The target was a bacterial protein annotated as a carrier domain-containing protein, possibly a single domain of it, and the binder was a nanobody, numbered here sequentially along its chain.

Target sequence: MNERELIAGFIQELINEPVSDHASNLFEQGFLTSLDVLDLLAFLENTFGLEISEEDVDMESFGTIDGLVGLVERKRNLGVRQ

Starting nanobody: QVQLQESGGGLVQAGGSLRLSCAASGTTFSDYVDGWYRQAPGKQREWVAGITTRGRTRYADFVKGRFTISRDNAKNTVFLQMNSLKPEDTAVYYCNRKIFVEGRILSPWGKGTQVTVSS

A model of the two together, with the target as the first chain:
Amino acid sequence: MNERELIAGFIQELINEPVSDHASNLFEQGFLTSLDVLDLLAFLENTFGLEISEEDVDMESFGTIDGLVGLVERKRNLGVRQ
Amino acid sequence: QVQLQESGGGLVQAGGSLRLSCAASGTTFSDYVDGWYRQAPGKQREWVAGITTRGRTRYADFVKGRFTISRDNAKNTVFLQMNSLKPEDTAVYYCNRKIFVEGRILSPWGKGTQVTVSS
């Protein structure tokens, strides 16, 4: 399982654009809005079996593919949900 | 405040079809993400299909091509059309809605509806 590939694929489907720069903040570029946070949350929880709290949701983490990958890695190291 | 009620489950022969409904109440005008999940005996609940805040649909790999999720915002209802059903689709099906209300994320679940597919 490649977490980065799954996350990148979802983001590209969500915004209907390819994303080659995984450090680019998609909220700042206007590709994502605050309402897209619900879609990202649902995707991450459903795909990786995680619990993501409000405290985990911030623009630095949710706005970049790198940040989302890091969040998933951190949450998996703190607990197992499968 | 938000309540979800599934219906449309039942017993069907393999190859058959069912249409599940999830009626939501208490929701006014918030944007939301809806999903269908299922849980077979002795297994963990798994995601089946979802519809985004913008209305785009996503499906788990095992159901691609056979199931269709849709949403009627005027009726505040989410549907799952299930075609070409297989015995392994036997499970309790749940709907879930994620909403942003008053600065909080809420994720209520329905009570579930049984789907049984005989061979």

The site centred on a helical stretch of the target, where hydrophobic L35, L38, L41 and A42 lay among acidic D36, D39 and E45 and polar N46. All three CDR loops and part of the nanobody's framework met this surface. Nothing was assayed: every structure and every effect on binding was predicted by a model. Each round edited the template, meaning the best design up to that point.

## Round 1: Y32F and R54N

Y32 in CDR1 grazed target L38, while R54 in CDR2 formed a salt bridge with target D36. Y32F with R54N: no predicted change in binding, so the template stayed.

F32 still only grazed L38, and N54 had no steady partner. The pose shifted, and binder Y37 lost its hydrogen bond to target N46, among other contacts. A new salt bridge from binder R45 to target E51, and packing of binder F100 on target F27, may have offset the losses.

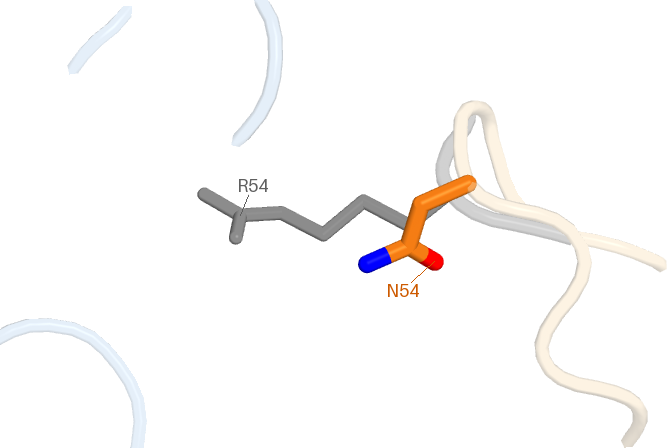
R54N, with no target residue near enough to draw; close-ups show old side chains in gray, new ones in orange and target residues in blue. The close-ups each come from a single predicted structure, whose polar contacts are dashed; a bond that most other predictions lack is treated as absent in the text.

## Round 2: T52D and I105T

T52 in CDR2 packed against target D39, and I105 in CDR3 against target L38 and L41. In the prediction, the pair appeared to compromise binding and was dropped.

The variant had no reliable pose. An aspartate beside D39 would invite repulsion, and threonine would cover the leucines less well, so either edit could have been responsible.

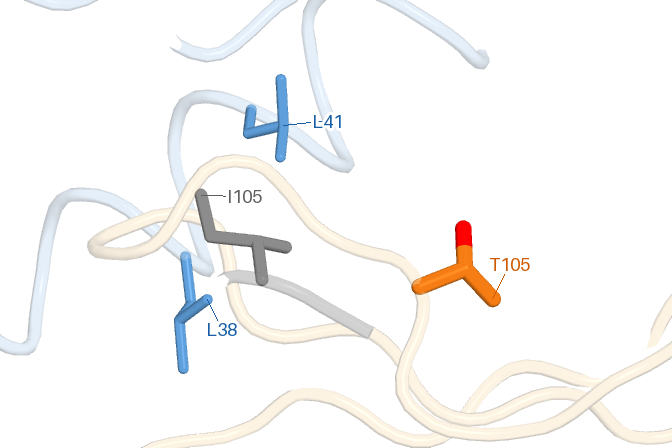
I105T with target L38 and L41.

## Round 3: D31Y, R54K and I99Q

Binder D31 rested on target L35, R54 paired with target D36, and I99 in CDR3 brushed target L38. This variant's modelled binding was weaker than the template's, and it was set aside.

The model could not place it with confidence. Lysine kept the charge but lacked arginine's broad hydrogen-bonding group; with two other edits present, the cause remained open.

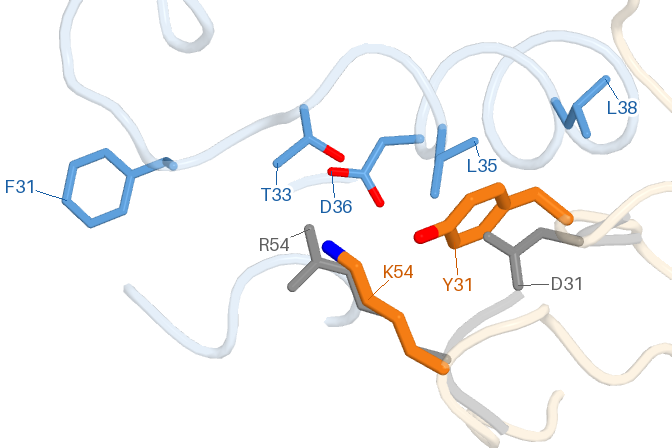
R54K and D31Y with target F31, T33, L35, D36 and L38.

## Round 4: Y32D, T53S and G103R

Binder Y32 and G103 lightly touched target L38 and E54, respectively. T53 in CDR2 packed on target L38 and D39, and hydrogen-bonded to D39 through both backbone and side chain. The three edits together: a far worse predicted binder, not retained.

No dependable pose emerged. Serine lacked threonine's methyl group for packing, but adding an acid near an acidic site or replacing a flexible glycine could also have hurt.

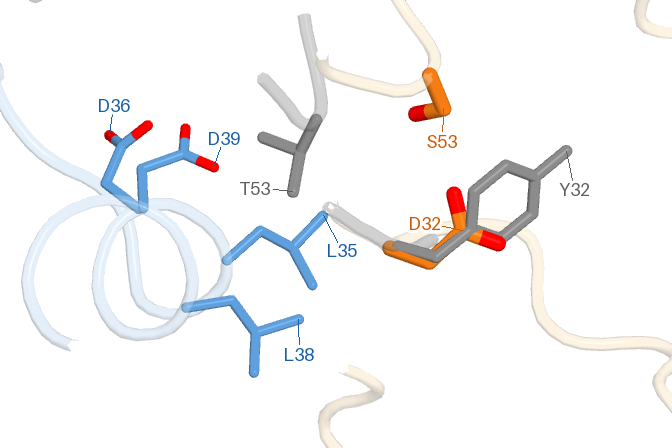
T53S and Y32D with target L35, D36, L38 and D39.

## Round 5: Y32A

The large ring of binder Y32 made only marginal contact with target L38. According to the model, Y32A appeared to boost binding, and it became the template.

A32 had no steady contact itself, but binder R54 gained a hydrogen bond to the backbone of target F31, and binder F100 packed on target L35. Removing the ring probably let neighbouring loops settle against the target.

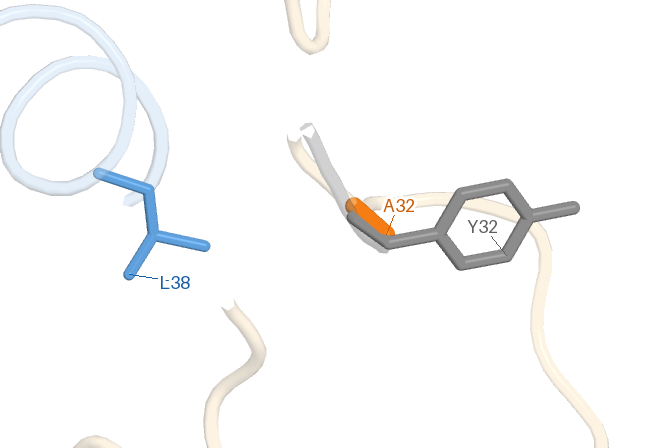
Y32A with target L38.

## Round 6: V33R

V33 in CDR1 packed on target L38 and D39. With arginine there, computed binding was far weaker than the template's, so valine stayed.

The complex no longer had a trustworthy pose. Although D39 offered an opposite charge, the space that held a compact valine probably could not take a long, charged side chain.

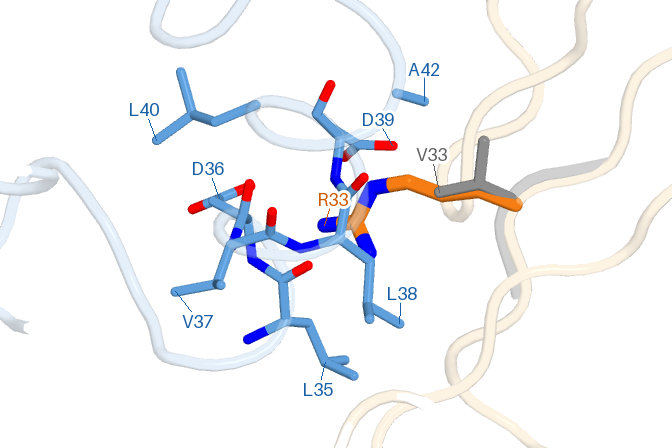
V33R with target residues L35 through L40 and A42.

## Round 7: D31K and T57L

Binder D31 lay against target L35, and T57 in CDR2 had no steady target contact. D31K with T57L: a better predicted binder, and both were carried forward.

K31 still packed on L35 and L57 stayed off the target, so the contacts did not explain the gain. Removing a negative charge near an acidic surface may have helped, though neither edit was tried alone.

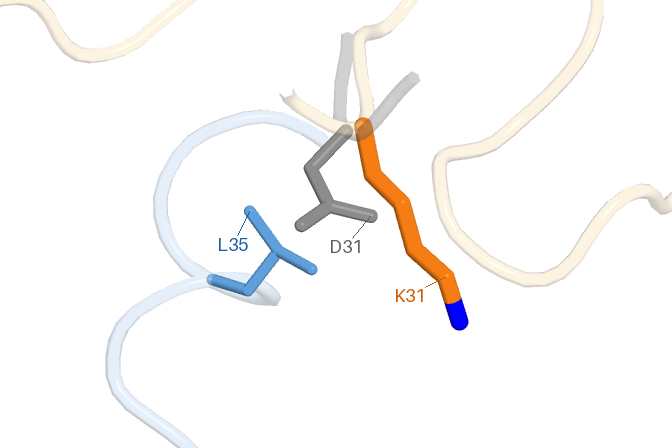
D31K with target L35.

## Round 8: R58L and S107T

R58 in CDR2 packed on target F10, while S107 in CDR3 had no regular partner. The modelling suggested that the pair strengthened binding, and both entered the template.

The pose shifted. L58 packed on target A42 and N46. T107 packed on target S53 and E54, with hydrogen bonds involving its own backbone and that of E54. Binder V33 traded target D39 for A42, and binder Y37 moved its hydrogen bond from target N46 to E45. The gain plausibly came from gripping both the helix and the stretch beyond it, with the credit shared between the edits.

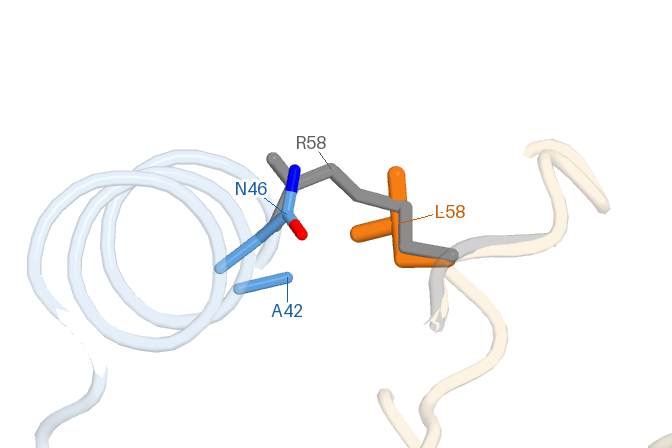
R58L with target A42 and N46.

## Round 9: K31N, V101Y and E102G

Binder K31 packed on target L35, whereas V101 and E102 in CDR3 made no steady contact. The variant's predicted binding was stronger than the template's, and all three edits were kept.

N31 still met L35, and Y101 and G102 stayed clear of the target. Binder K98 gained packing on target I52, while binder F100 and I105 lost target M59 and V37, respectively. Shedding an acid or loosening CDR3 may have helped, but the contacts gave no clear answer.

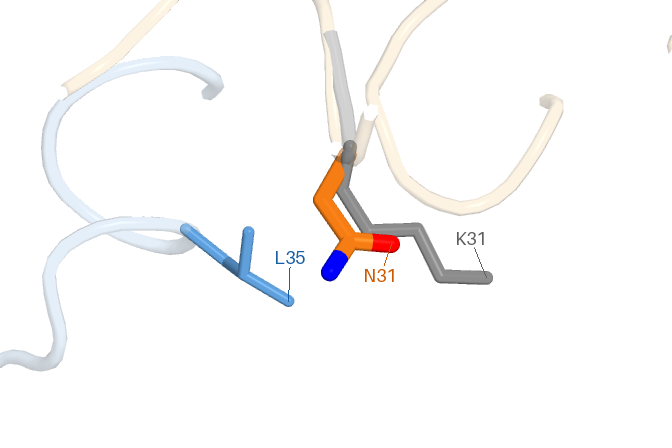
K31N with target L35.

## Round 10: G103L

G103 in CDR3 just reached target M59. G103L: a far worse binder by prediction, so glycine remained.

L103 found no lasting contact. Binder K98 lost its packing on target I52, F100 left target F27, and framework W109 lost a hydrogen bond to target S53. Such scattered losses suggested that the loop's shape depended on glycine's backbone freedom.

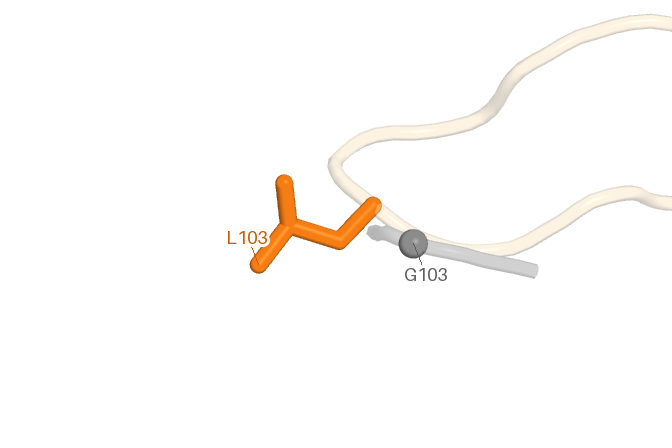
G103L, with no target residue near enough to draw.

## Round 11: N31Y, R104V and T107V

Binder N31 packed on target L35, R104 skimmed target E54 and M59, and T107 held target S53 and E54. In the model, these edits appeared to weaken binding and were not adopted.

Y31 kept L35, while V104 lost touch with the target. V107 preserved the packing and its own backbone hydrogen bond but, lacking a hydroxyl, gave up the bond to the E54 backbone. Binder K98 also lost its hydrogen bond to the backbone of target I52, although F100 regained target M59. The missing polar contacts were a likely cost.

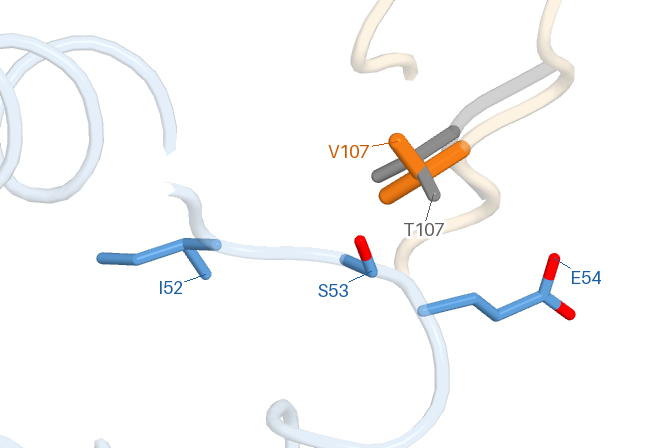
T107V with target I52, S53 and E54.

## Round 12: L58M, I99L and F100Y

Binder L58 packed on target A42 and N46, I99 grazed target L38, and F100 sat among target F27, S34, L38 and F62. Computed binding for this variant was far weaker than the template's, which was left unchanged.

M58 made no steady contact, and L99 still only grazed L38. Y100 kept S34 and L38 but lost both phenylalanines, perhaps because its hydroxyl suited that hydrophobic patch poorly. Binder Y37, W47 and K98 lost contacts too, and no single edit could be blamed.

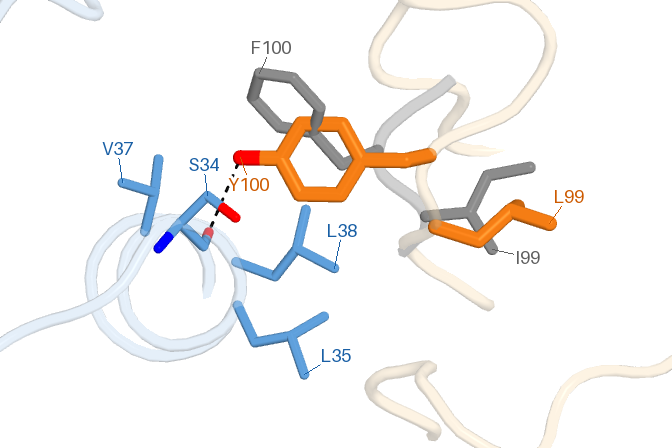
F100Y and I99L with target S34, L35, V37 and L38.

## Round 13: I105V and T107S

Binder I105 packed on target L41 and M59, and T107 on target S53 and E54. I105V with T107S: a worse predicted binder, and neither edit was kept.

V105 touched target L38, L41 and V57 but no longer M59. S107 retained the hydrogen bonds yet stopped packing on E54. Binder F100 picked up M59, while K98 lost its packing on target I52. Each edit removed a carbon, probably loosening the fit.

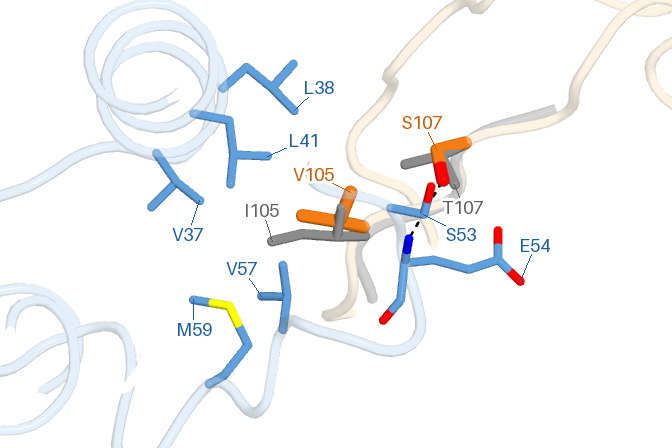
I105V and T107S with target V37, L38, L41, S53, E54, V57 and M59.

## Round 14: V33I and T53A

Binder V33 packed on target L38 and A42, while T53 packed on target L35, L38 and D39 and hydrogen-bonded to D39. The prediction indicated that the pair severely compromised binding, and it was discarded.

No pose could be assigned with confidence. Alanine could not supply the side-chain hydrogen bond, and isoleucine may have crowded the helix.

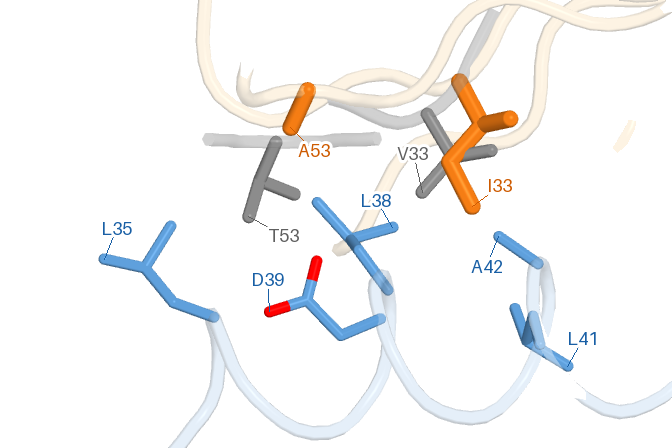
T53A and V33I with target L35, L38, D39, L41 and A42.

## Round 15: L58Q

Binder L58 lay on target A42 and N46. With glutamine in its place, modelled binding was far weaker than the template's, so leucine stayed.

Q58 only brushed target F10, and the pose shifted. Binder V33 returned from target A42 to D39, and Y37 from target E45 to N46, undoing changes seen in round 8. Since arginine and methionine had also missed A42 and N46, leucine's branched hydrophobic shape probably helped hold the template's pose.

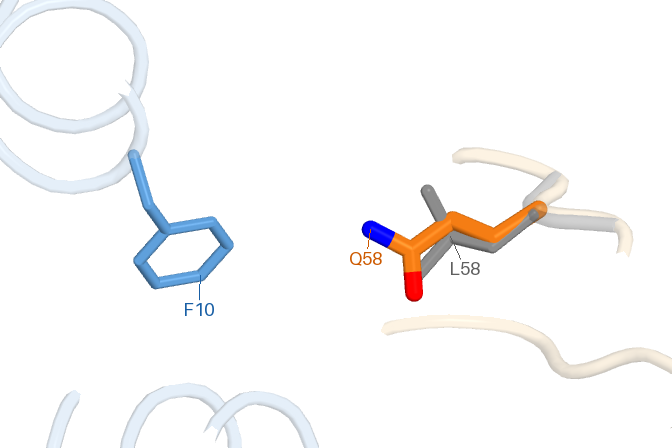
L58Q with target F10.

## Round 16: T53R

Binder T53 nestled against target L35, L38 and D39, hydrogen-bonding to the last. T53R: a far worse predicted binder, not carried forward.

The model found no convincing pose. As at binder position 33, nearby acids did not make arginine suitable; its bulk probably disrupted threonine's close fit.

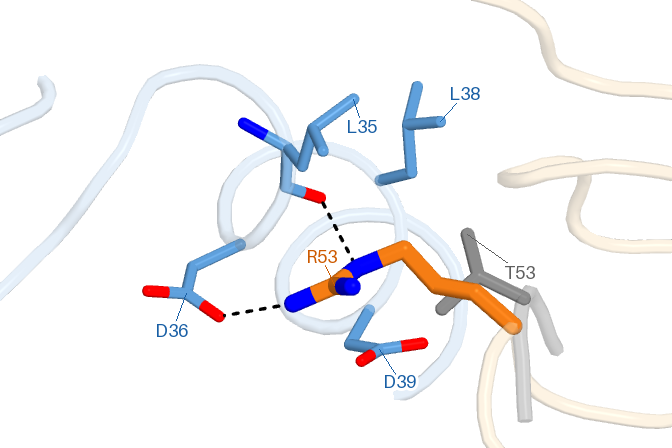
T53R with target L35, D36, L38 and D39.

## What this target wants from a binder

The best design came from round 9 and carried D31N, Y32A, T57L, R58L, V101Y, E102G and S107T relative to the start. Its predicted binding was far better than the starting nanobody's, and its interface was modelled with confidence.

Final nanobody: QVQLQESGGGLVQAGGSLRLSCAASGTTFSNAVDGWYRQAPGKQREWVAGITTRGRLLYADFVKGRFTISRDNAKNTVFLQMNSLKPEDTAVYYCNRKIFYGGRILTPWGKGTQVTVSS

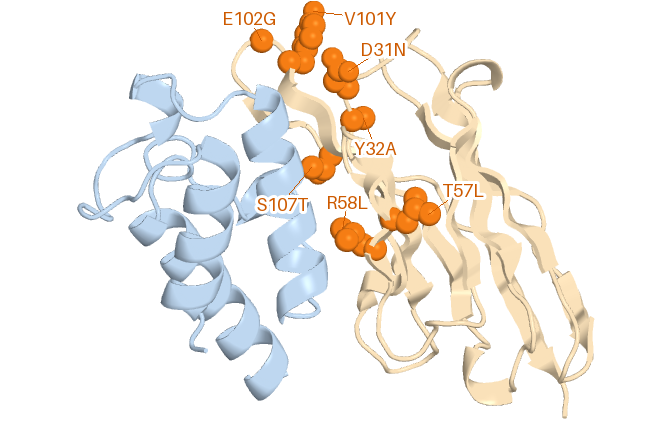
The final complex, with the target in pale blue, the binder in pale orange and side chains that differ from the start as orange spheres.

The predictions favored closely fitted hydrophobic side chains on the binder: V33 against target L38 and A42, L58 against A42 and N46, F100 against F27, S34, L38 and F62, and I105 against L41 and M59. Threonine, which can both pack and hydrogen-bond, suited binder position 53 at target D39 and position 107 at target S53 and E54.

Positive side chains met the target's acids, with binder K98 pairing with E45, R45 with E51, and R54 with D36 and D39, though R54 was once replaced without a net predicted loss. Framework Y37, W47 and W109 extended the interface over target E45, N46, E51 and S53.

The predictions also favored a small residue at binder position 32 and glycine at 103. Single edits argued against arginine at 33 or 53, glutamine at 58 and leucine at 103. Combined edits suggested, less firmly, avoiding acids near this acidic surface, a hydroxyl on the ring at 100, and smaller side chains at 105 and 107.